Designing a minibinder against a Rhodobiaceae Tat signal domain protein

The starting design is a helical minibinder of 94 residues, set against a Tat pathway signal sequence domain protein from a Rhodobiaceae bacterium. Every structure and outcome here is computed rather than measured.

Target: MTRAYAFSQRLLRSCCVWLALAGVQNSASAGERQLAIELNAAQAVETGCRVSFLIRNAMESEIGAAVFEVAVIGKDGRVSALIRLDFGRLPKNKSRVRQFDLAGKGCGDVGRILLNDVAECSGDGLTPDVCLDALAVSARGDIAFDL

Starting binder: MLERFAEELARLLRLLERDPREMLREMERLLREMEAYAPQQPPEFRRFLERLQEAYAALERKIRRGGVRPGDPEYQGFVQAVNDFVNYMYMLMN

Predicted structure:
């Protein structure tokens, strides 16, 4: 009897854990407001390194103008450039791709890109600080992309 | 022609690191070529060219007064203006 009762409690705990995870996912979906930016690709070109960003605006508002300052950091750990990238208008709940040439820099020379600051983020209830707090960054491939 | 201008601008950024005074001579030639080409382009081309010319003028003064370092605002402003123009040219070609 005691062993069967303990086994039943273990099963109930597992069910509650699964239900709790489902509940957390629903809460995250309802409360999660973010600006997601993925460094999706980097391609060597004659002008330098062509980087592709995949952006999704899951904020409460359209972003009328989005400009981010990035630091291009070499494999030696030194900042080689500090440049503003103009992502333009970012509609609410839409993914967009933006491409930029990092002029004069080979992709093999770039170790990481730091999203250093939000220079512009316009829209209803939006400021640079609000957008900075909502940033979620990620990368594919060999170049790191972080905050 | 836009491809060549973009490639020359990127090359001049690399030249700036190694020989700033040679970069000045080559940049002045390139600016004249782009100014002659500007009437064939949308009006936005001239706006990017003017921003580059302003950044170049500040950089040139700094170089002639004793040199420039990557941390100087004149150096950073020139790098920004070149990157903006190269990316604009890429947009036009696509």
């Amino acid at each position: 009897m005691t062993r069967a009762y303990a086994f039943s409690q273990r099963l109930l705990r597992s069910c509650c854990v699964w239900l709790a995870l489902a509940g957390v996912q629903n809460s995250a979906s309802a409360g999660e407001r973010q600006l997601a930016i993925e460094l999706n690709a980097a391609q060597a070109v004659e002008t330098g390194c062509r980087v592709s960003f995949l952006i999704r605006n899951a904020m409460e508002s359209e972003i009328g103008a989005a400009v981010f300052e990035v630091a291009v950091i070499g494999k030696d750990g030194r900042v080689s450039a500090l440049i503003r990238l103009d992502f333009g208008r970012l509609p609410k709940n839409k993914s967009r791709v933006r491409q930029f040439d990092l002029a004069g820099k080979g992709c093999g020379d770039v170790g990481r890109i730091l999203l250093n600051d939000v220079a512009e983020c316009s829209g209803d209830g939006l400021t640079p600080d609000v957008c900075l707090d909502a940033l979620a960054v990620s990368a594919r491939g060999d170049i790191a992309f972080d905050l | 022609m836009l491809e060549r201008f973009a490639e020359e601008l990127a090359r001049l950024l690399r030249l700036l690191e190694r020989d700033p005074r040679e970069m000045l001579r080559e940049m002045e030639r390139l600016l004249r070529e782009m100014e002659a080409y500007a009437p064939q382009q949308p009006p936005e081309f001239r706006r990017f060219l003017e921003r580059l010319q302003e950044a170049y003028a500040a950089l040139e003064r700094k170089i002639r007064r004793g040199g420039v370092r990557p941390g100087d605002p004149e150096y950073q402003g020139f790098v920004q203006a070149v990157n903006d123009f190269v990316n604009y040219m890429y947009m036009l070609m696509n």

Two binder helices form the interface. On helix 1, Glu7 and Ala10 rest against the target's loop residues Glu46 and Thr47, while Leu13, Arg14 and Glu17 meet its Ala103, Gly104 and Lys105. Helix 4 lies across the target's strands, where the binder's Gln80, Asn83 and Asn87 hydrogen-bond to backbone, followed along the helix by Tyr90. Each round mutates the parent sequence, meaning the best design so far.

Round 1 is L13Q+E17R+D84G. Think of it as a large downgrade to predicted binding. The variant has no reliable pose, so we reason from the parent. The binder's Leu13 offers a nonpolar surface to target Ala103, and its Glu17 pairs with target Lys105. Glutamine makes the first contact polar, arginine sets positive against positive, and glycine may loosen helix 4. Any of these could contribute.

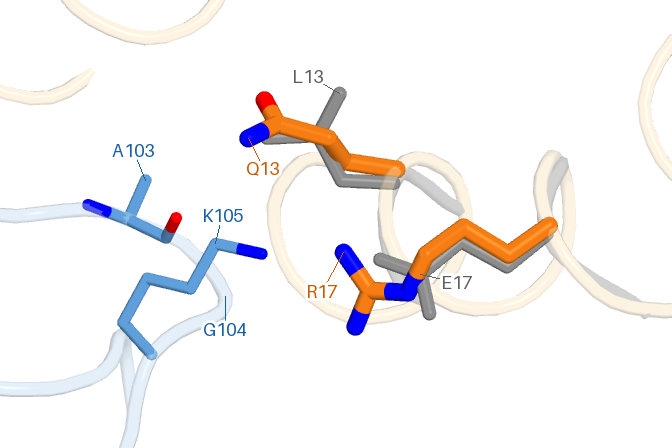
E17R and L13Q near target Ala103, Gly104 and Lys105, overlaid on the parent's pose, with old side chains gray, new ones orange and target residues blue. Each close-up shows one of several predicted models, with close polar atoms joined by dashes; the text counts only contacts that most of the models share.

In round 2, the N83Q+N87Y variant is built from the unchanged parent, and it is predicted to be much the weaker binder. No placement is convincing. The binder's Asn83 and Asn87 normally hydrogen-bond to the backbone of target Ala103 and Asp101. Such bonds demand a particular reach and angle, which a longer amide and a bulky ring probably miss.

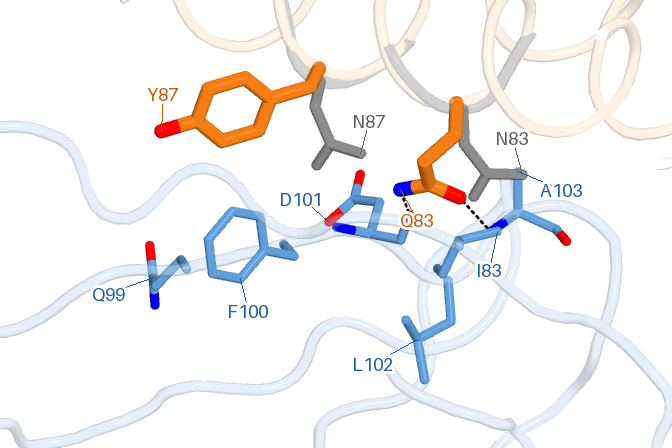
N83Q and N87Y beside target Ile83, Phe100, Asp101 and Ala103.

Round 3 brings D84L+Y90G, which I'd call neutral for predicted binding, so the parent stays. Binder position 84 only grazes target Arg84, whether it holds aspartate or leucine. Glycine at binder position 90 gives up tyrosine's contact with target Arg50 and its hydrogen bond to target Gln99. Those interactions seem dispensable in this background.

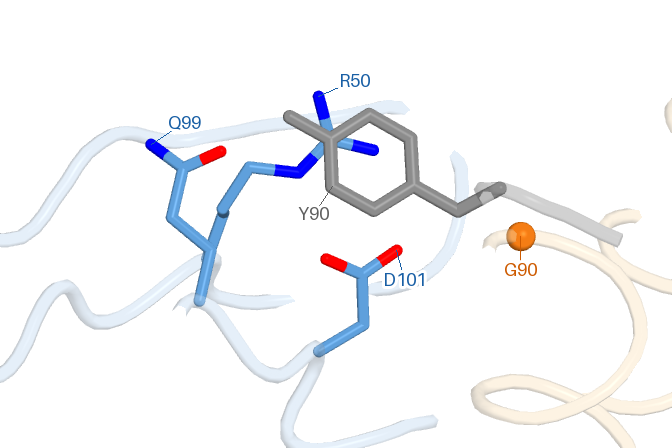
Y90G beside target Arg50, Gln99 and Asp101.

For round 4, think of E17P+V86I as a steep downgrade in modelled binding. The binder's Pro17 loses the salt bridge to target Lys105, and proline, lacking an amide hydrogen, can disrupt a helix. The binder's Val86 touches both target Thr47 and Ala103, whereas isoleucine reaches only Thr47. Binder Asn87 also stops resting against target Asp101, so the extra bulk may disturb its neighbor.

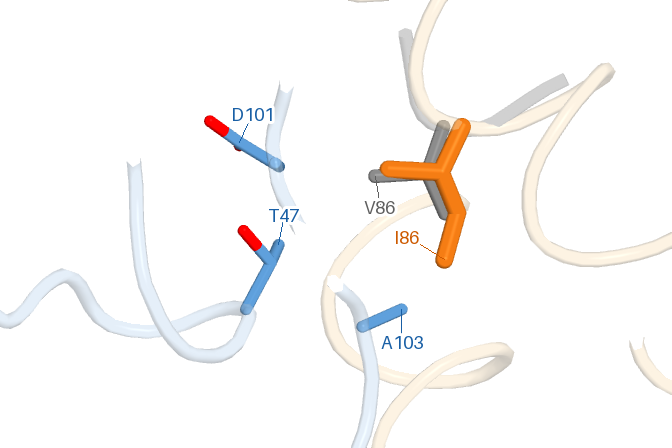
V86I near target Thr47, Asp101 and Ala103.

The A10L+V86A variant of round 5 comes from the same parent and is expected to bind far more weakly. It has no dependable pose. In the parent, both binder residues touch target Thr47, one from each helix. Enlarging one while shrinking the other preserves some overall volume, but plausibly puts it in the wrong place.

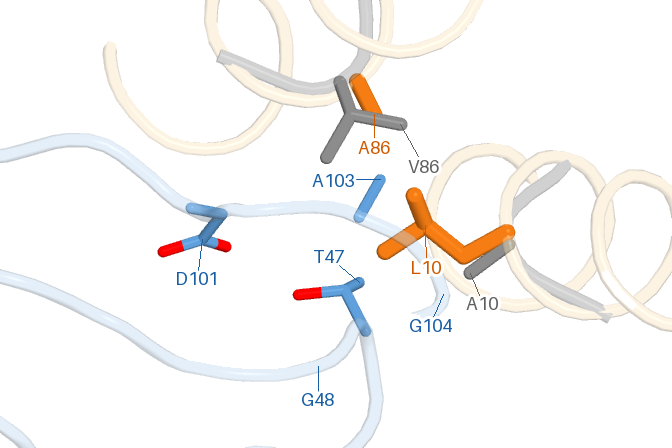
A10L and V86A near target Thr47 and Ala103, overlaid on the parent's pose.

Round 6 tests Q80L+N87S, and I'd call it a heavy loser for predicted binding. Its placement is uncertain. The binder's Gln80 lies against target Ile83 and Arg84 and hydrogen-bonds to the latter's backbone, which a leucine side chain cannot do. Serine at binder position 87 is polar, but may be too short to replace asparagine's bond to target Asp101.

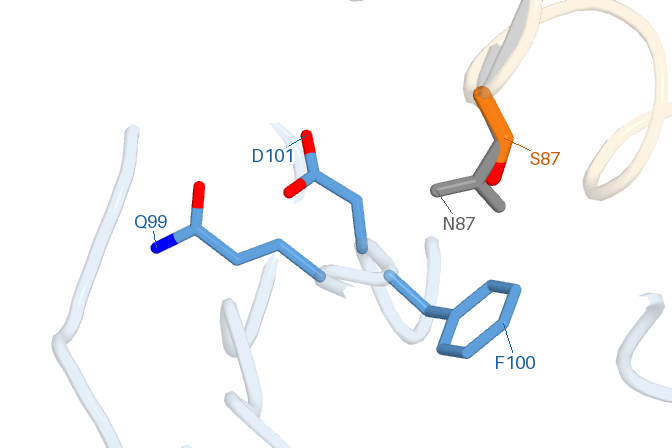
N87S near target Gln99, Phe100 and Asp101, overlaid on the parent's pose.

In round 7, think of E7D+R14Q+V86S as a major downgrade to computed binding. No trustworthy pose emerges. Aspartate at binder position 7 retains a negative charge near target Glu46, and glutamine shortens the side chain that leans on target Gly104. Serine replaces the binder's nonpolar Val86 with a small polar group, probably a poor match for the methyl groups of target Thr47 and Ala103.

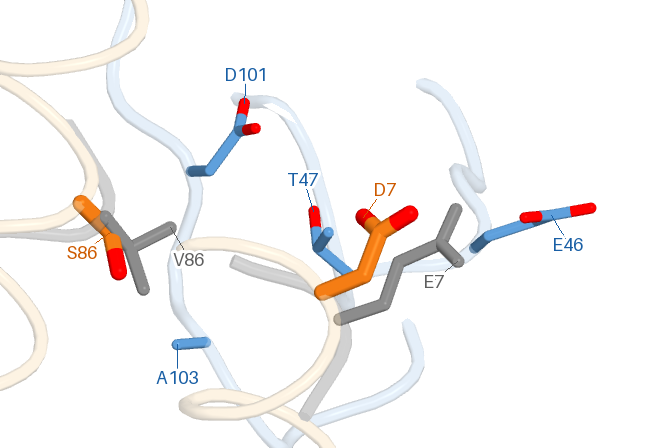
E7D and V86S near target Glu46, Thr47, Asp101 and Ala103.

Round 8 builds E7A+A10V+E17W from the parent, and the prediction is a much weaker binder. It too lacks a settled pose. Alanine removes the binder's like charge beside target Glu46, which ought to help. However, valine may crowd target Thr47, and tryptophan cannot form the salt bridge to target Lys105. A combined result cannot pass judgment on each mutation.

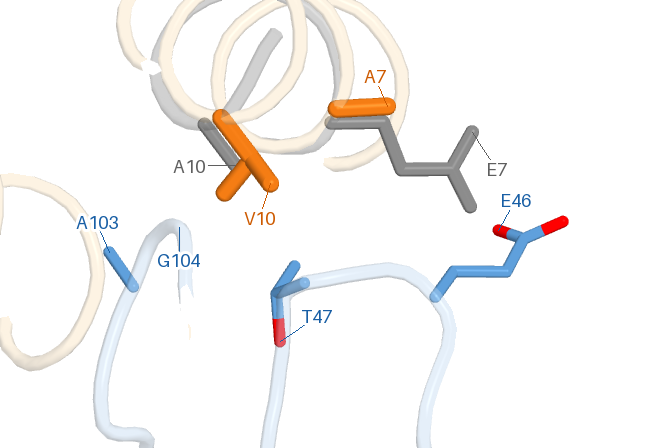
A10V and E7A near target Glu46, Thr47, Ala103 and Gly104.

Round 9 is N83L+N87H, which I'd call a loser by a wide margin for modelled binding. There is no reliable complex to inspect. Leucine resembles the binder's Asn83 in size but cannot hydrogen-bond to the backbone of target Ala103. Histidine can donate a bond, though with different geometry from the binder's Asn87. As in round 2, the asparagines appear hard to replace together.

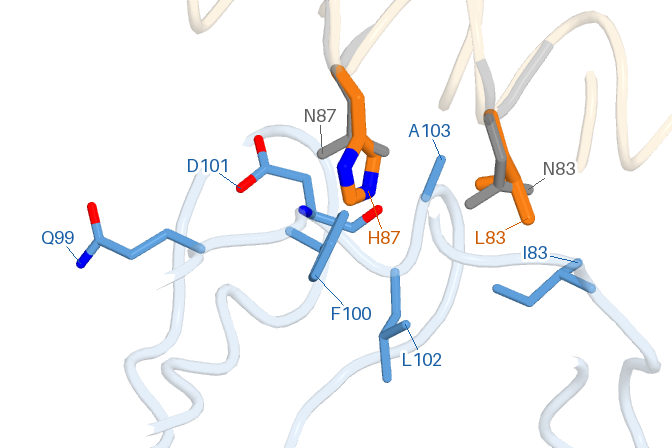
N83L and N87H near target Ile83, Phe100, Asp101 and Ala103, overlaid on the parent's pose.

For round 10, think of E17Q+Q80V+V86L as a sharp downgrade to expected binding. The pose is unresolved. Glutamine removes the binder's charge opposite target Lys105, valine cannot make binder Gln80's bond to the backbone of target Arg84, and leucine reshapes the contact with target Thr47. The damage may be spread over all these sites.

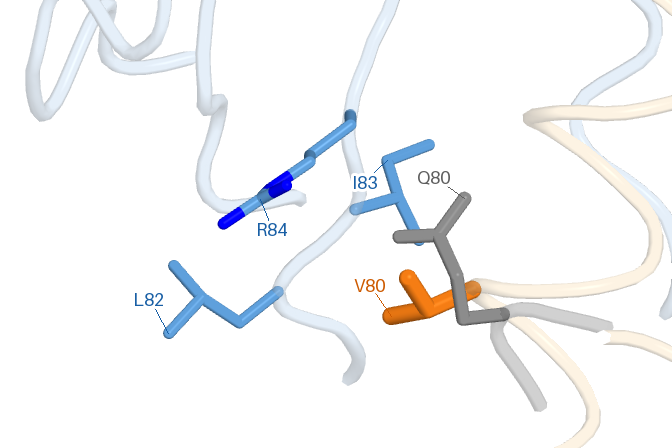
Q80V beside target Leu82, Ile83 and Arg84.

In round 11, the E7A+Y56F+Y90F variant is built from the starting design, and it is predicted to be the stronger binder. The binder's Ala7 still touches target Glu46, now without charge repulsion. Its Phe90 gives up the hydrogen bond to target Gln99 but lies against both Gln99 and Arg50, and its Leu13 gains contact with target Gly104. Binder position 56, on helix 3, makes no lasting target contact before or after. Relief of repulsion is a plausible cause, though not an isolated one. All three mutations enter the parent sequence.

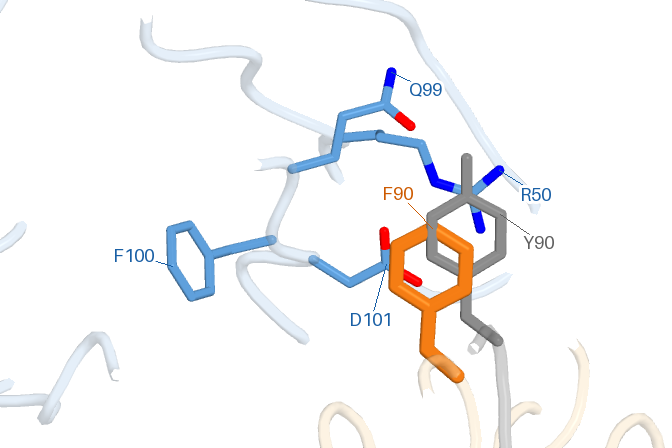
Y90F beside target Arg50, Gln99, Phe100 and Asp101.

Round 12 applies A7R+A36E+V86Y to this new parent, and I'd call it a severe loser for predicted binding. It finds no secure placement. Arginine at binder position 7 could in principle pair with target Glu46, and binder Ala36, on helix 2, has no regular target contact to lose. Tyrosine is the natural suspect, since its ring must fit where the binder's Val86 meets target Thr47.

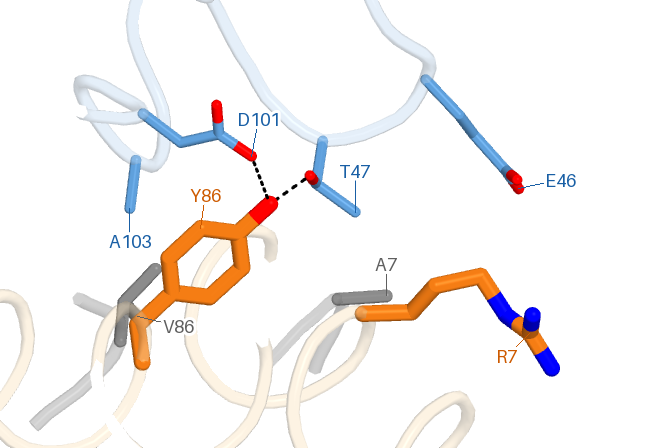
V86Y and A7R near target Glu46, Thr47, Asp101 and Ala103.

In round 13, think of L13I+R14D+F90Y as a large downgrade to modelled binding. The binder's Ile13 keeps leucine's contacts with target Ala103 and Gly104, but its Asp14 hardly reaches Gly104, and its Tyr90 retains Arg50 while losing Gln99. Elsewhere, binder Val79 and Asn83 draw away from target Ala81 and Ile83, although binder Gln80 regains its bond to the backbone of target Arg84. These shifts do not single out a cause.

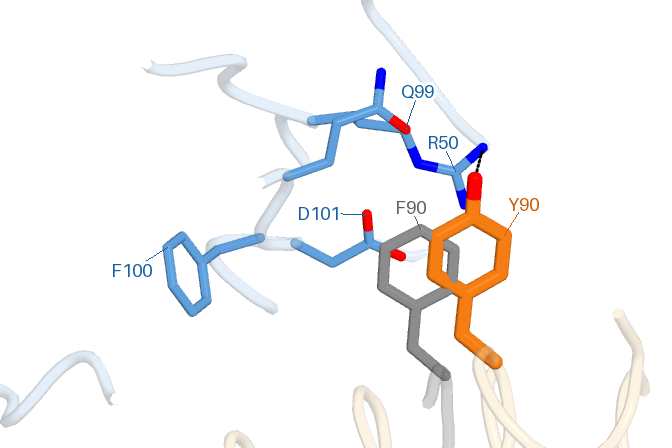
F90Y among target Arg50, Gln99, Phe100 and Asp101.

Round 14 builds A7E+F90Y from the parent, and this variant is the weaker binder in the prediction. The binder's Glu7 again puts a like charge beside target Glu46, and its Tyr90 again hydrogen-bonds to target Gln99. Binder Gln80 recovers contacts while Val79 loses target Ala81. This is the starting design with only Y56F, so that mutation alone does not explain round 11. Position 7, position 90 or both must contribute.

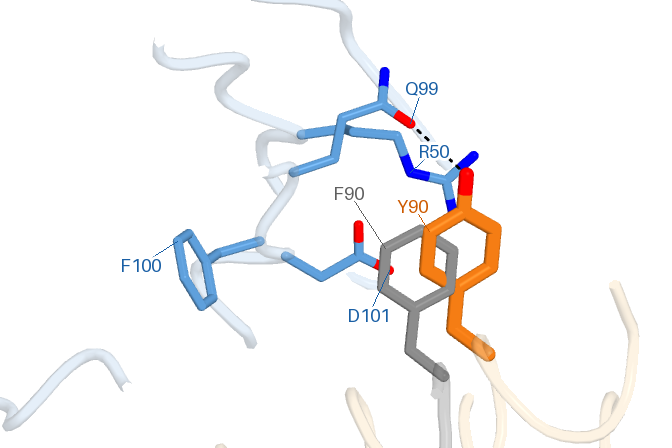
F90Y next to target Arg50, Gln99, Phe100 and Asp101.

Round 15 is A10L+R14M+N87G, which I'd call a heavy loser for computed binding. No pose is well supported. Leucine again enlarges the binder's Ala10 beside target Thr47, and methionine removes the binder's charge next to target Gly104. Glycine strips away binder Asn87's contact with target Phe100 and its bond to the backbone of Asp101. Crowding and a lost anchor are both reasonable explanations.

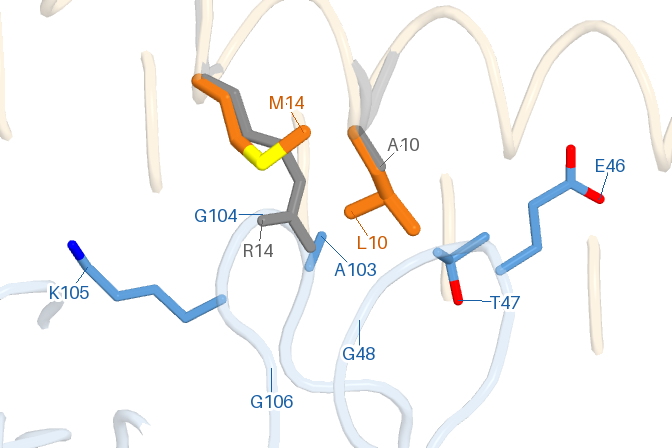
A10L and R14M near target Thr47, Gly104 and Lys105, overlaid on the parent's pose.

For round 16, think of A7P+R18E as an upgrade to predicted binding. The binder's Pro7 touches target Thr47 as well as Glu46, where alanine reaches only Glu46. Binder Arg4 gains a salt bridge to that glutamate, and binder Gln80 re-engages target Ile83 and the backbone of Arg84. Proline may adjust the beginning of helix 1 to suit the loop. Binder position 18 has no consistent target contact either way, but an indirect effect remains possible. Both mutations join the parent sequence.

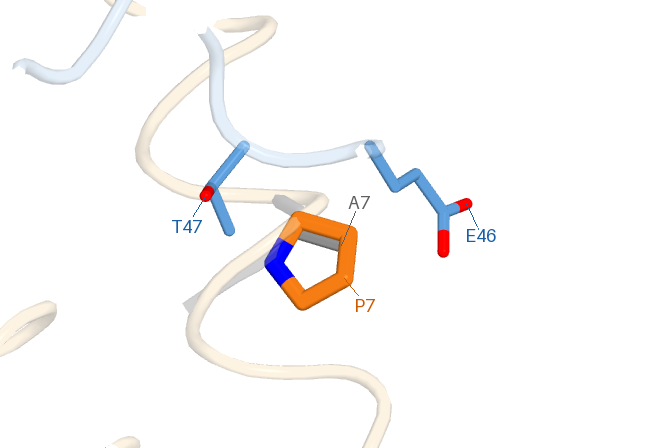
A7P beside target Glu46 and Thr47.

In round 17, the A10T+N83Y+F90Y variant is built from the updated parent and is expected to bind much more weakly. Its pose is undetermined. Threonine adds a branch where the binder's Ala10 meets target Thr47, and tyrosine replaces the compact Asn83 that bonds to the backbone of target Ala103. Either seems more disruptive than tyrosine at binder position 90, which the starting design accommodates.

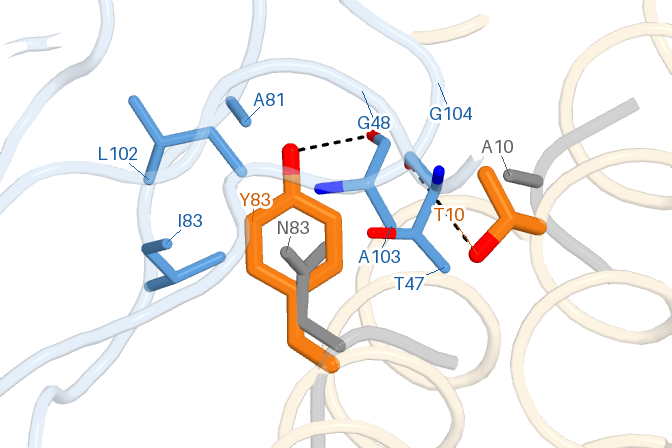
N83Y and A10T near target Thr47, Ile83, Ala103 and Gly104.

Round 18 tries P7K+A10P, and I'd call it a loser by a long way for predicted binding. The binder's Lys7 forms a salt bridge with target Glu46 but leaves Thr47, and binder Arg4 loses its own bridge. Binder Pro10 touches target Thr47 and Ala103. Meanwhile, binder Arg14 and Gln76 lose hydrogen bonds to the backbone of target Gly104 and Leu82. A proline deeper in the helix may distort the fit, and a new salt bridge does not guarantee a net gain.

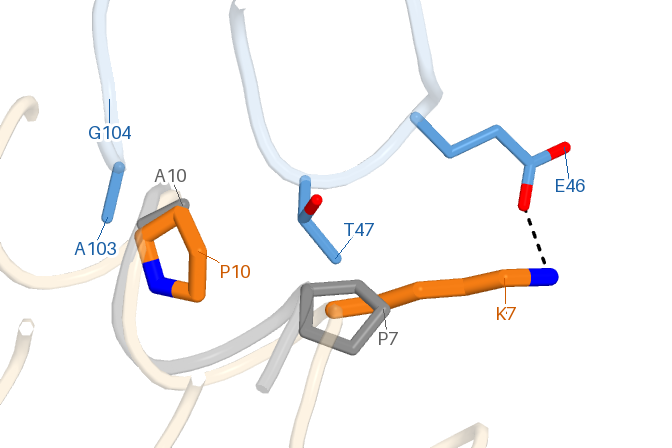
A10P and P7K near target Glu46, Thr47, Ala103 and Gly104.

The best design is therefore that of round 16, which differs from the start by E7P+R18E+Y56F+Y90F. Its interface is modelled with confidence, and its predicted binding is far better than the starting design's.

Final binder: MLERFAPELARLLRLLEEDPREMLREMERLLREMEAYAPQQPPEFRRFLERLQEAFAALERKIRRGGVRPGDPEYQGFVQAVNDFVNYMFMLMN

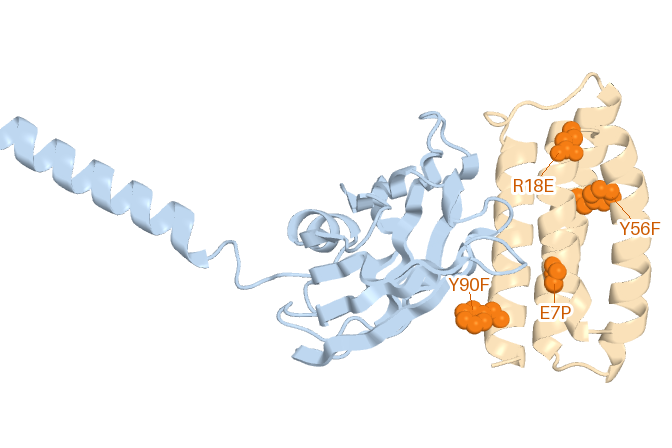
The whole final complex, with the target pale blue, the binder pale orange and side chains that differ from the start as orange spheres.

The predictions favor a binder that presents amide side chains to the target's strand backbone. The binder's Gln76, Gln80, Asn83 and Asn87 bond to target Leu82, Arg84, Ala103 and Asp101, respectively. Around them, nonpolar binder residues make close contacts: Ala10 and Val86 with target Thr47, Leu13 with target Ala103, and Val79 with target Ala81. The long side chain of binder Arg14 reaches target Gly104.

Near target Glu46, the predictions favor a compact, uncharged residue at binder position 7, with Arg4 supplying the opposite charge. Phenylalanine suits binder position 90, against target Arg50 and Gln99, although that site appears more forgiving. They disfavor an acid beside Glu46, extra bulk at binder position 10, reshaping Val86, and replacing the amides at positions 80, 83 and 87. Since every round combines mutations, these preferences are inferred from recurring patterns rather than established residue by residue.